Side-chain replacements in an antibody against a bacterial family 4 glycosyl hydrolase

The starting design is an antibody Fv, placed against a sequence from the bacterial alpha-galactosidases/6-phospho-beta-glucosidases (glycosyl hydrolase family 4) that may be only part of the enzyme. Nothing here is measured: every structure and every effect on binding is a model's prediction.

Target: MNKITFMGAGSTVFVRNVLGDCMCTQSLRDWEFALYDIDPVRLQESFEIISAMNRTKGGHGKVTAYLGVENRKEALRGGPIRNQRHPSGPL

Starting design: VH: EVQLVESGGGLVQPGGSLRLSCAASGFTFEIYEMHWVRKAPGKGLEWVARIDPSDGSTRYADSVKGRFTISADTSKNTAYLQMNSLRAEDTAVYYCSRSNPVLSNAFDYWGQGTLVTVSS VL: DIQMTQSPSSLSASVGDRVTITCRASQDIRNYFAWYQEKPGKAPKLLIYSATLLQSGVPSRFSGSRSGTDFTLTISSLQPEDFATYYCQQSRSLPFTFGQGTKVEIK

Computed backbone of the complex, before any changes:
Amino acid sequence: MNKITFMGAGSTVFVRNVLGDCMCTQSLRDWEFALYDIDPVRLQESFEIISAMNRTKGGHGKVTAYLGVENRKEALRGGPIRNQRHPSGPL
Amino acid sequence: EVQLVESGGGLVQPGGSLRLSCAASGFTFEIYEMHWVRKAPGKGLEWVARIDPSDGSTRYADSVKGRFTISADTSKNTAYLQMNSLRAEDTAVYYCSRSNPVLSNAFDYWGQGTLVTVSS
Amino acid sequence: DIQMTQSPSSLSASVGDRVTITCRASQDIRNYFAWYQEKPGKAPKLLIYSATLLQSGVPSRFSGSRSGTDFTLTISSLQPEDFATYYCQQSRSLPFTFGQGTKVEIK
Repeated sequence: MNKITFMGAGSTVFVRNVLGDCMCTQSLRDWEFALYDIDPVRLQESFEIISAMNRTKGGHGKVTAYLGVENRKEALRGGPIRNQRHPSGPL
Repeated sequence: EVQLVESGGGLVQPGGSLRLSCAASGFTFEIYEMHWVRKAPGKGLEWVARIDPSDGSTRYADSVKGRFTISADTSKNTAYLQMNSLRAEDTAVYYCSRSNPVLSNAFDYWGQGTLVTVSS
Repeated sequence: DIQMTQSPSSLSASVGDRVTITCRASQDIRNYFAWYQEKPGKAPKLLIYSATLLQSGVPSRFSGSRSGTDFTLTISSLQPEDFATYYCQQSRSLPFTFGQGTKVEIK
């Protein structure tokens, strides 16, 4: 299954618009949409919003969630496409 | 406001059947995996079964495979546990719960439980 | 299957005591680990998720820690309402498995 991961998946209008477009695009709508954050409140909000959007658009995709630094590598595994909103790390 | 309410427990003879229900409210039912967990008298908690309401995929504990069937009706926000060929060792309080992937799949909400007694 | 070995099976303590309960996983489970409290006649209640994070509404006297596959629940100052049975649980892979439980009793 193809995968796109959103790092720092607290919400912006841009992140929601990108996933909304993916869910309307036949070649992308059945992908895994992985949400990563270190803040459980923000991640919970995003998980519910993006999952509801996926269902409204036909439920073709899989929405997943990953909390915390130790799950960052697993969140990124198998996904060549990333949208970056994480804290500045080793940069 | 999240609520899970189990029903359908009761007394049944060995070899009998029961169907448990778990009515959910206060959250988007289809986006969370639903589980049954039981506690037998004098014993600890035991995971029994899981369903993903989004695609209908299921998993079972070895102790219940072939006898129990978990299902869900997303139009009614309800999960079910069909229990067949019941045995004395199936006597327990049965809880439903959701696993929350944001919380590393912890069971963040539980129903009050429904008692199943399997006895001659 | 992942085994969760919880100890002790029971303990006696007084109000105000510091209580420590331990749990060991048979393999790596990252932070896919939770602590639950169970009181007679009530459903289990989530205390700690992701090994170390406190569930909303749970008093701050509860804390969780992890070292590798060893997990610890600590109650810093035991209160009368804390006399209960505590369960650890791994949520890394199905079947999800629980420790055998720890009953905390009045001394």

Numbering is sequential along each chain rather than following an antibody scheme. The heavy chain lies along a target helix. Heavy-chain I31, Y32, P101 and V102 surround target F47, heavy-chain Y32 and N100 hydrogen-bond to target Q44, and heavy-chain E30 forms a salt bridge with target R55. Light-chain R30 and N31 reach a target loop at N71. Each variant is made from the baseline, the best design so far, and compared with it.

1. Problem: Heavy-chain E30 in CDR-H1 packs and pairs with target R55, while heavy-chain N105 in CDR-H3 has no steady contact. Which is predicted to bind more tightly, E30D+N105F or the baseline? Solution: Neither; they look equivalent, and the baseline stays. The shorter aspartate keeps both the packing and the salt bridge, so either acid appears to serve. The phenylalanine finds no partner.

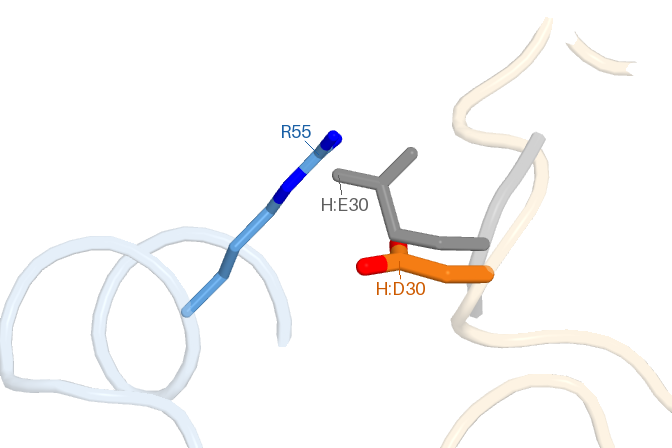
Heavy-chain E30D beside target R55, with the old side chain gray, the new one orange and the target blue, as in all close-ups. The close-ups each come from a single predicted structure, whose polar contacts are dashed; the discussion ignores those that don't recur across predictions.

2. Problem: Heavy-chain S57 in CDR-H2 makes no steady contact with the target. What does S57D do to predicted affinity? Solution: It raises it, and S57D joins the baseline. The aspartate makes no steady contact either, so the contacts do not explain the gain.

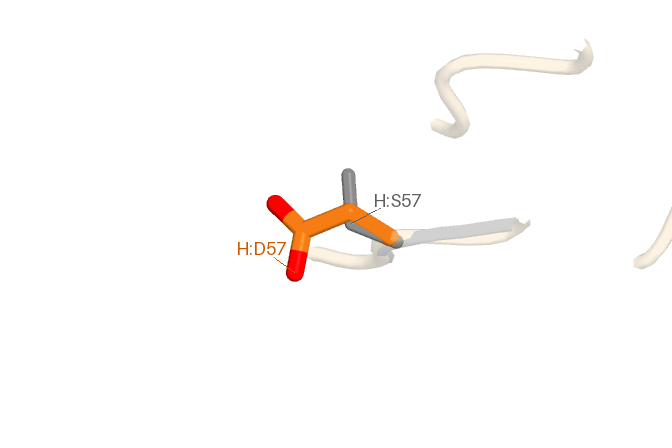
Heavy-chain S57D, with no target residue near enough to draw.

3. Problem: Heavy-chain E30 pairs with target R55, and heavy-chain V102 in CDR-H3 packs against target P40, L43, Q44 and F47. Is E30D+V102Y a stronger binder in the model? Solution: No, it is weaker and is set aside. The aspartate keeps only its salt bridge, and the tyrosine loses P40. A few contacts appear elsewhere, but heavy-chain Y32 loses its hold on target Q44, F47 and E48. Since E30D was tolerated in variant 1, the bulky tyrosine is the likelier cause, perhaps by displacing its neighbors.

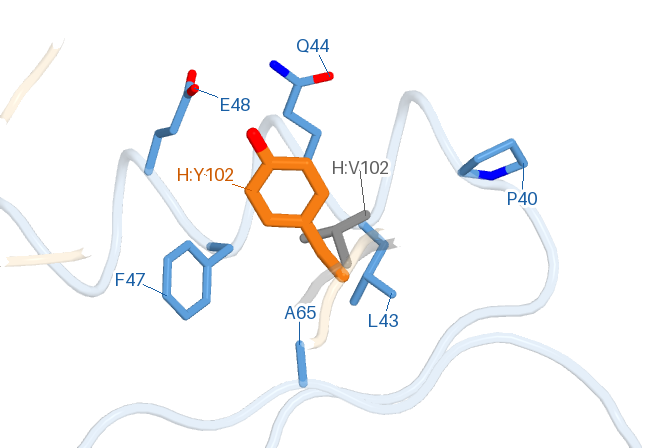
Heavy-chain V102Y among target P40, L43, Q44, F47, E48 and A65.

4. Problem: Heavy-chain Y32 in CDR-H1 hydrogen-bonds to target Q44 and E48 and packs on F47; heavy-chain D52 in CDR-H2 has no steady contact. Does Y32N+D52Y gain or lose predicted affinity? Solution: It loses affinity, so the baseline holds. The asparagine only grazes F47, and heavy-chain I31 slips off target E48, although the new tyrosine packs on target K62. Asparagine probably lacks the reach and ring that let Y32 do two jobs.

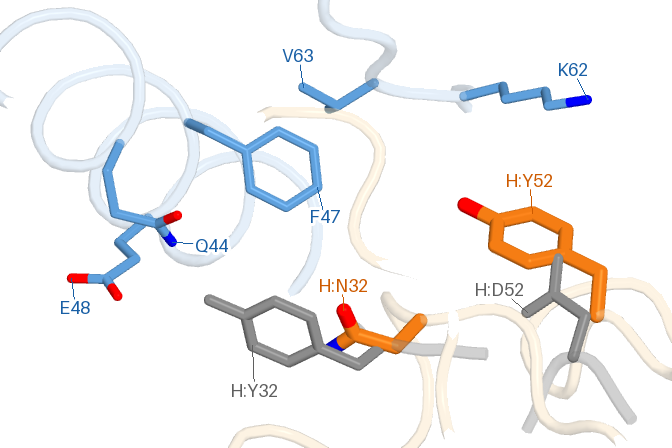
Heavy-chain Y32N+D52Y near target Q44, F47, E48 and K62.

5. Problem: Heavy-chain S104 in CDR-H3 brushes target N71. Light-chain N31 in CDR-L1 packs on target E70 and hydrogen-bonds to N71 and the L67 backbone. Might S104T+N31D weaken predicted binding? Solution: It is not weaker, just equivalent, and is not adopted. The threonine still brushes N71. The aspartate loses the backbone bond and puts a like charge near E70, but keeps the packing and the N71 bond, perhaps because it matches asparagine's shape.

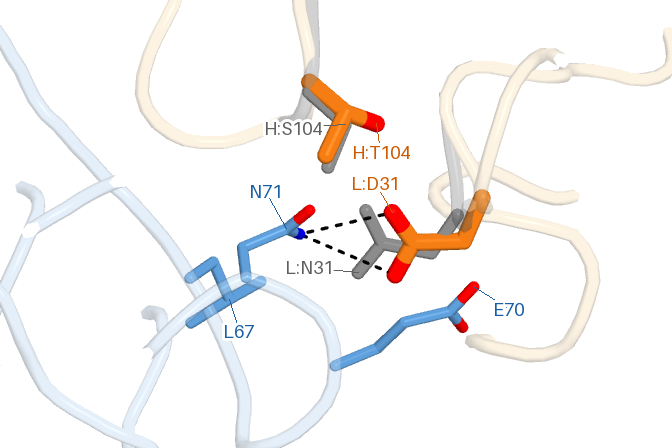
Light-chain N31D and heavy-chain S104T near target L67, E70 and N71.

6. Problem: Heavy-chain S104 brushes target N71, and light-chain Y49 in the framework packs on target P40. Is there any binding benefit from S104T+Y49F? Solution: Yes, a predicted benefit, and both enter the baseline. The phenylalanine keeps P40, the threonine lightly touches target L67 as well as N71, and light-chain R30 gains packing on target E70. A ring without a hydroxyl may suit this nonpolar spot, though neither replacement is tested alone.

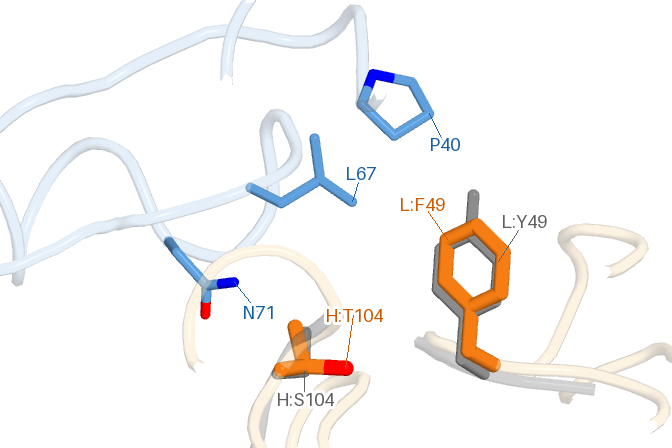
Light-chain Y49F and heavy-chain S104T near target P40, L67 and N71.

7. Problem: In CDR-H1, heavy-chain I31 packs on target F47, E48 and S51, while heavy-chain E33 has no steady contact. Which does the model favor, I31F+E33K or the baseline? Solution: The variant, which becomes the baseline. The phenylalanine lies farther along the target helix, on S51, A52 and R55, where small side chains plausibly leave room for a ring. The lysine has no steady contact, but a contribution from its charge cannot be excluded.

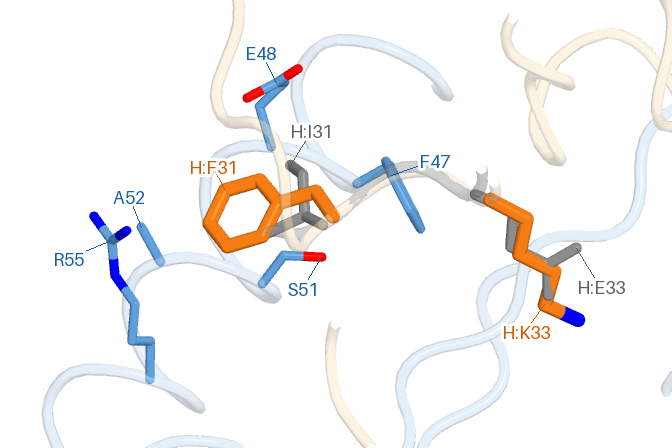
Heavy-chain I31F+E33K with target F47, E48, S51, A52 and R55.

8. Problem: Light-chain S50 in CDR-L2 just reaches target L67. How does S50E affect predicted affinity? Solution: It lowers it sharply and is dropped. The glutamate hydrogen-bonds to target N71, but light-chain N31 loses its bond to the L67 backbone and light-chain F49 leaves target P40. The longer side chain seems to disturb the light chain's seating.

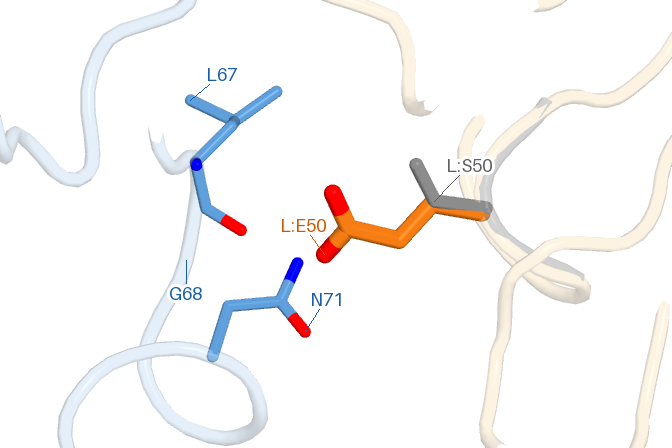
Light-chain S50E near target L67, G68 and N71, with the old binder laid onto the new pose.

9. Problem: Heavy-chain V102 packs on target L43, Q44 and F47, and light-chain N31 contacts target L67, E70 and N71. Is V102W+N31Q predicted to be a stronger binder? Solution: No, it is far weaker, and the baseline stands. The model cannot place this variant reliably, so its contacts are unknown. Both replacements enlarge closely fitted residues, and either could be responsible.

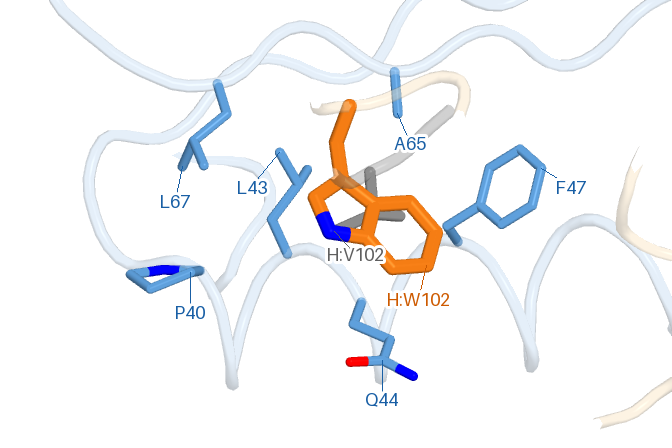
Heavy-chain V102W with target P40, L43, Q44, F47, A65 and L67.

10. Problem: Light-chain N31 packs on target E70 and bonds to N71 and the L67 backbone. Does N31R gain or lose affinity in the model? Solution: It loses a great deal and is discarded. The arginine packs and forms a salt bridge with E70 but makes neither hydrogen bond, and light-chain R30 also loses its bond to N71. With aspartate tolerated in variant 5, compact shape appears to matter more here than complementary charge.

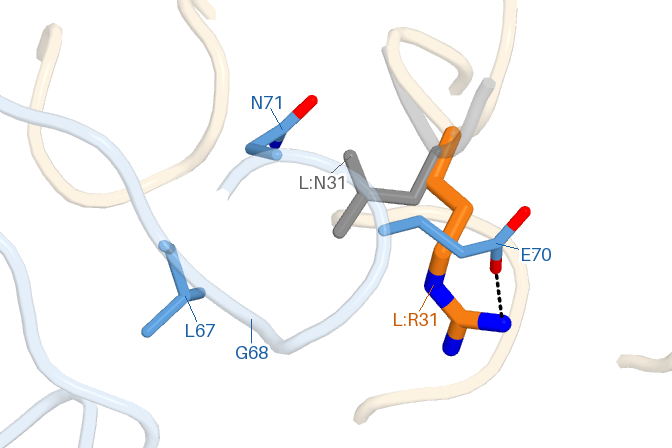
Light-chain N31R beside target L67, G68, E70 and N71.

11. Problem: Heavy-chain D52 grazes target K62, and heavy-chain T104 grazes target L67 and N71. Would D52V+T104E make the predicted binding weaker? Solution: Yes, much weaker, so neither is kept. The valine has no steady contact. The glutamate bonds to N71, but light-chain N31 loses its L67 backbone bond and heavy-chain E30 stops packing on target R55. Crowding near the target loop is plausible, though removing the acid near K62 may also cost.

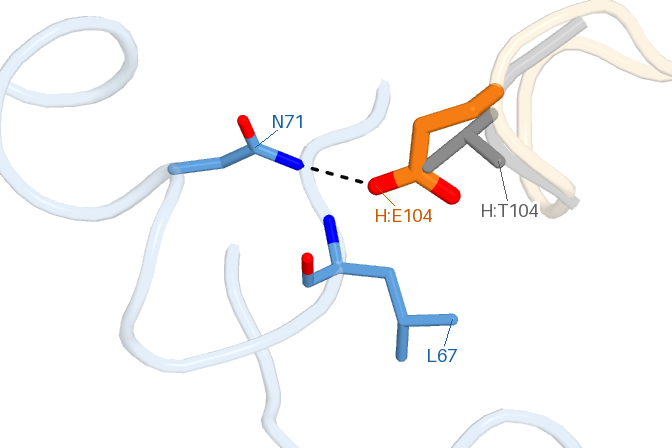
Heavy-chain T104E near target L67 and N71.

12. Problem: Light-chain S50 has only a glancing contact with target L67. Is any binding benefit predicted from S50M? Solution: None; it is a large liability, and serine stays. The methionine packs on L67, but light-chain N31 loses its L67 backbone bond and its packing on target E70, and light-chain F49 loses target P40. Charged and nonpolar replacements cause similar losses here, which points to size.

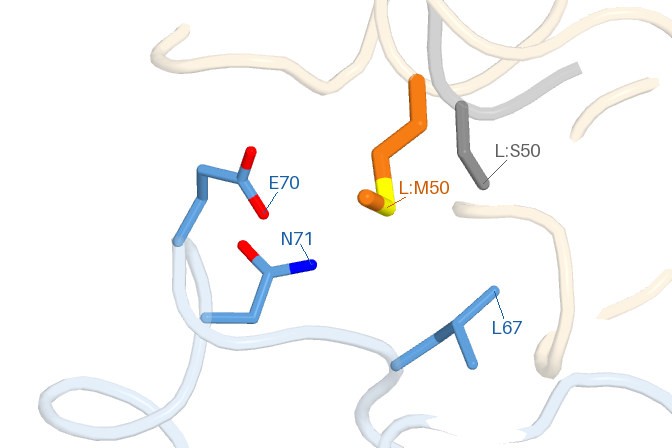
Light-chain S50M near target L67, E70 and N71.

13. Problem: Heavy-chain F31 rests on target S51, A52 and R55, and heavy-chain T104 brushes target L67 and N71. Which is expected to bind more tightly, F31I+T104S or the baseline? Solution: The baseline, which remains. The isoleucine returns to target F47, E48 and S51, and the serine brushes only L67. Heavy-chain K33 and light-chain F49 are still present, so F31, T104 or both appear to contribute in their own right.

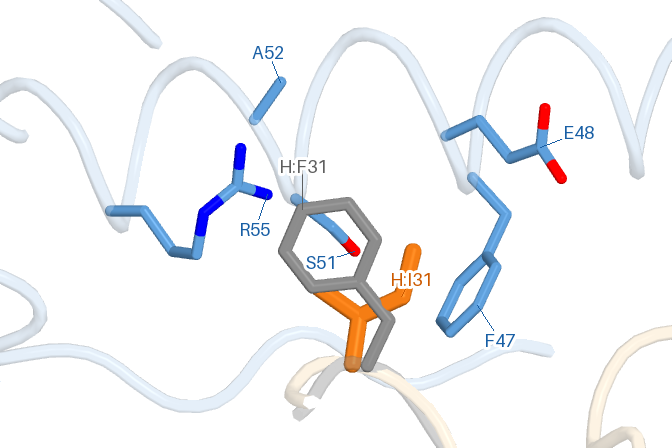
Heavy-chain F31I against target F47, E48, S51, A52 and R55.

14. Problem: Heavy-chain P101 in CDR-H3 packs on target F47. Light-chain R30 in CDR-L1 packs on target E70 and E74 and bonds to N71. What does P101F+R30I do to computed affinity? Solution: It lowers it greatly, and the baseline is unchanged. The phenylalanine packs on target F47 and T64, while heavy-chain Y32 loses F47. The isoleucine keeps only E70. Competition for F47 and the loss of a positive, hydrogen-bonding side chain could both contribute.

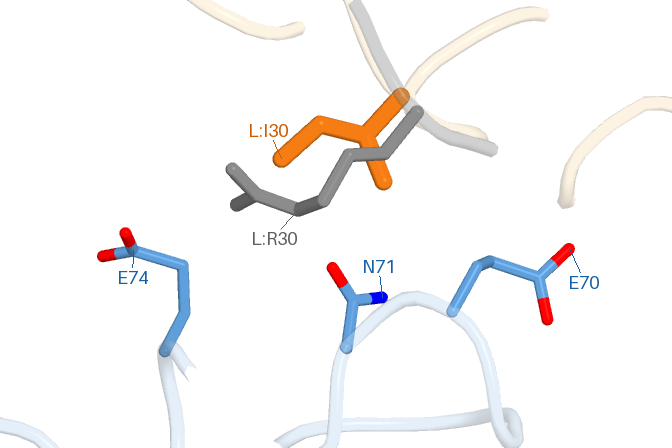
Light-chain R30I near target E70, N71 and E74.

15. Problem: Heavy-chain F31 covers target S51, A52 and R55, and light-chain Y32 in CDR-L1 packs on target N71. Is F31L+Y32G a stronger binder in the model? Solution: No, it is far weaker and is left behind. The leucine packs on target E48, S51 and R55, and the glycine has no steady contact. Despite some new contacts, including a salt bridge from light-chain R30 to target E74, light-chain R30 loses its N71 bond, N31 its L67 bond and F49 its P40 packing. The tyrosine may brace this region, though its effect is not isolated.

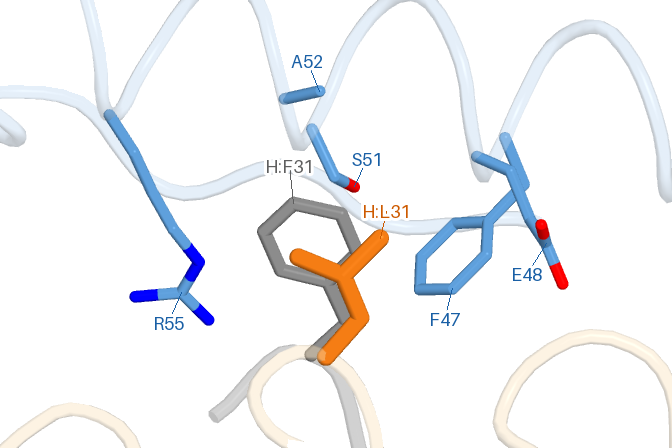
Heavy-chain F31L against target F47, E48, S51, A52 and R55.

16. Problem: Heavy-chain D55 in CDR-H2 forms a salt bridge with target K62, and light-chain R30 contacts target E70, N71 and E74. Does D55E+R30M gain or lose predicted affinity? Solution: It loses affinity and is not carried forward. The glutamate has no steady contact despite keeping the charge, and the methionine merely skims E70 and N71. Either loss of polar contact could account for the decline.

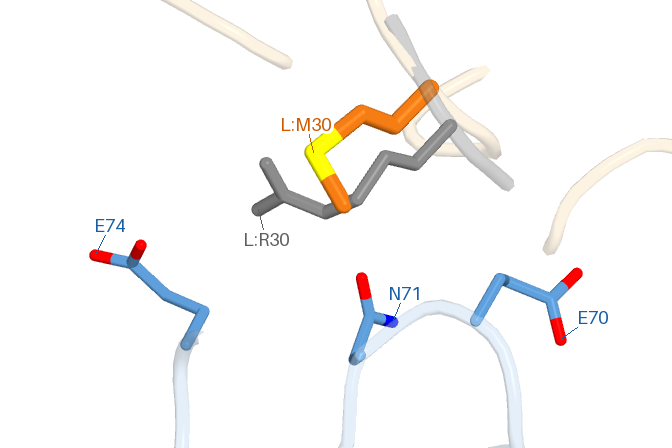
Light-chain R30M near target E70, N71 and E74.

17. Problem: Light-chain R30 packs on target E70 and E74 and hydrogen-bonds to N71. Might R30K make a weaker binder in the model? Solution: It comes out about equal, so arginine stays. The lysine keeps the E70 packing and N71 bond, and both it and light-chain R92 form salt bridges with E74. Either long, positive side chain seems to suit this acidic patch.

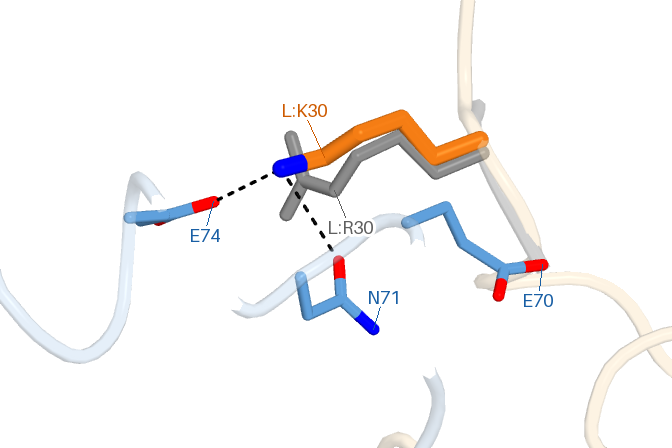
Light-chain R30K near target E70, N71 and E74.

18. Problem: Heavy-chain S54 in CDR-H2 lightly touches target K62. Does the model see any benefit from S54G? Solution: No benefit and no harm; the baseline stays. The glycine has no steady contact, suggesting that the serine's touch adds little.

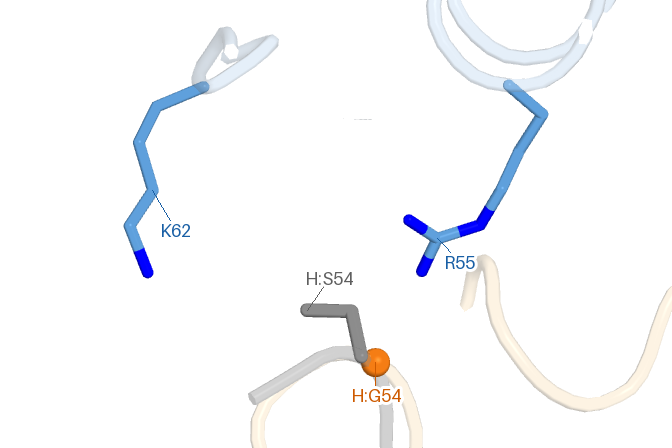
Heavy-chain S54G near target R55 and K62.

The best design overall is variant 7, carrying heavy-chain I31F+E33K+S57D+S104T and light-chain Y49F. It is predicted to bind far better than the start, with a confidently modelled interface.

Final design: VH: EVQLVESGGGLVQPGGSLRLSCAASGFTFEFYKMHWVRKAPGKGLEWVARIDPSDGDTRYADSVKGRFTISADTSKNTAYLQMNSLRAEDTAVYYCSRSNPVLTNAFDYWGQGTLVTVSS VL: DIQMTQSPSSLSASVGDRVTITCRASQDIRNYFAWYQEKPGKAPKLLIFSATLLQSGVPSRFSGSRSGTDFTLTISSLQPEDFATYYCQQSRSLPFTFGQGTKVEIK

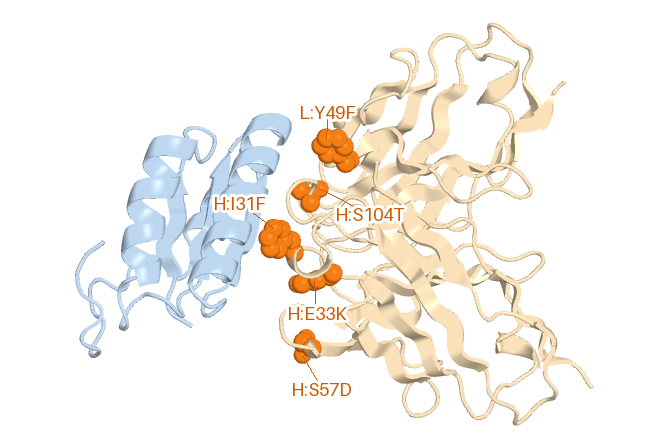
The whole final complex, with the target pale blue, the binder pale orange and side chains that differ from the start as orange spheres.

Along the target helix, the predictions favor heavy-chain Y32 and N100 bonding to Q44, with the tyrosine also reaching E48, and compact heavy-chain P101 and V102 against F47. They favor phenylalanine at heavy-chain 31 over target S51 and A52, an acid at heavy-chain 30 for target R55, and aspartate at heavy-chain 55 for target K62. Heavy-chain D57 helps without a visible contact.

Around the target loop, they favor a long, positive residue at light-chain 30, a compact polar one at light-chain 31, and tyrosine at light-chain 32 against target N71. Light-chain F49 covers target P40 and L67, while light-chain 50 and heavy-chain 104 stay small.

The predictions discourage longer side chains at light-chain 31 and 50. With less certainty, because those replacements come in pairs, they also discourage bulk at heavy-chain 101, 102 and 104, nonpolar residues at light-chain 30, and removing either chain's Y32. On this target, a new contact repeatedly fails to pay for the existing ones it displaces.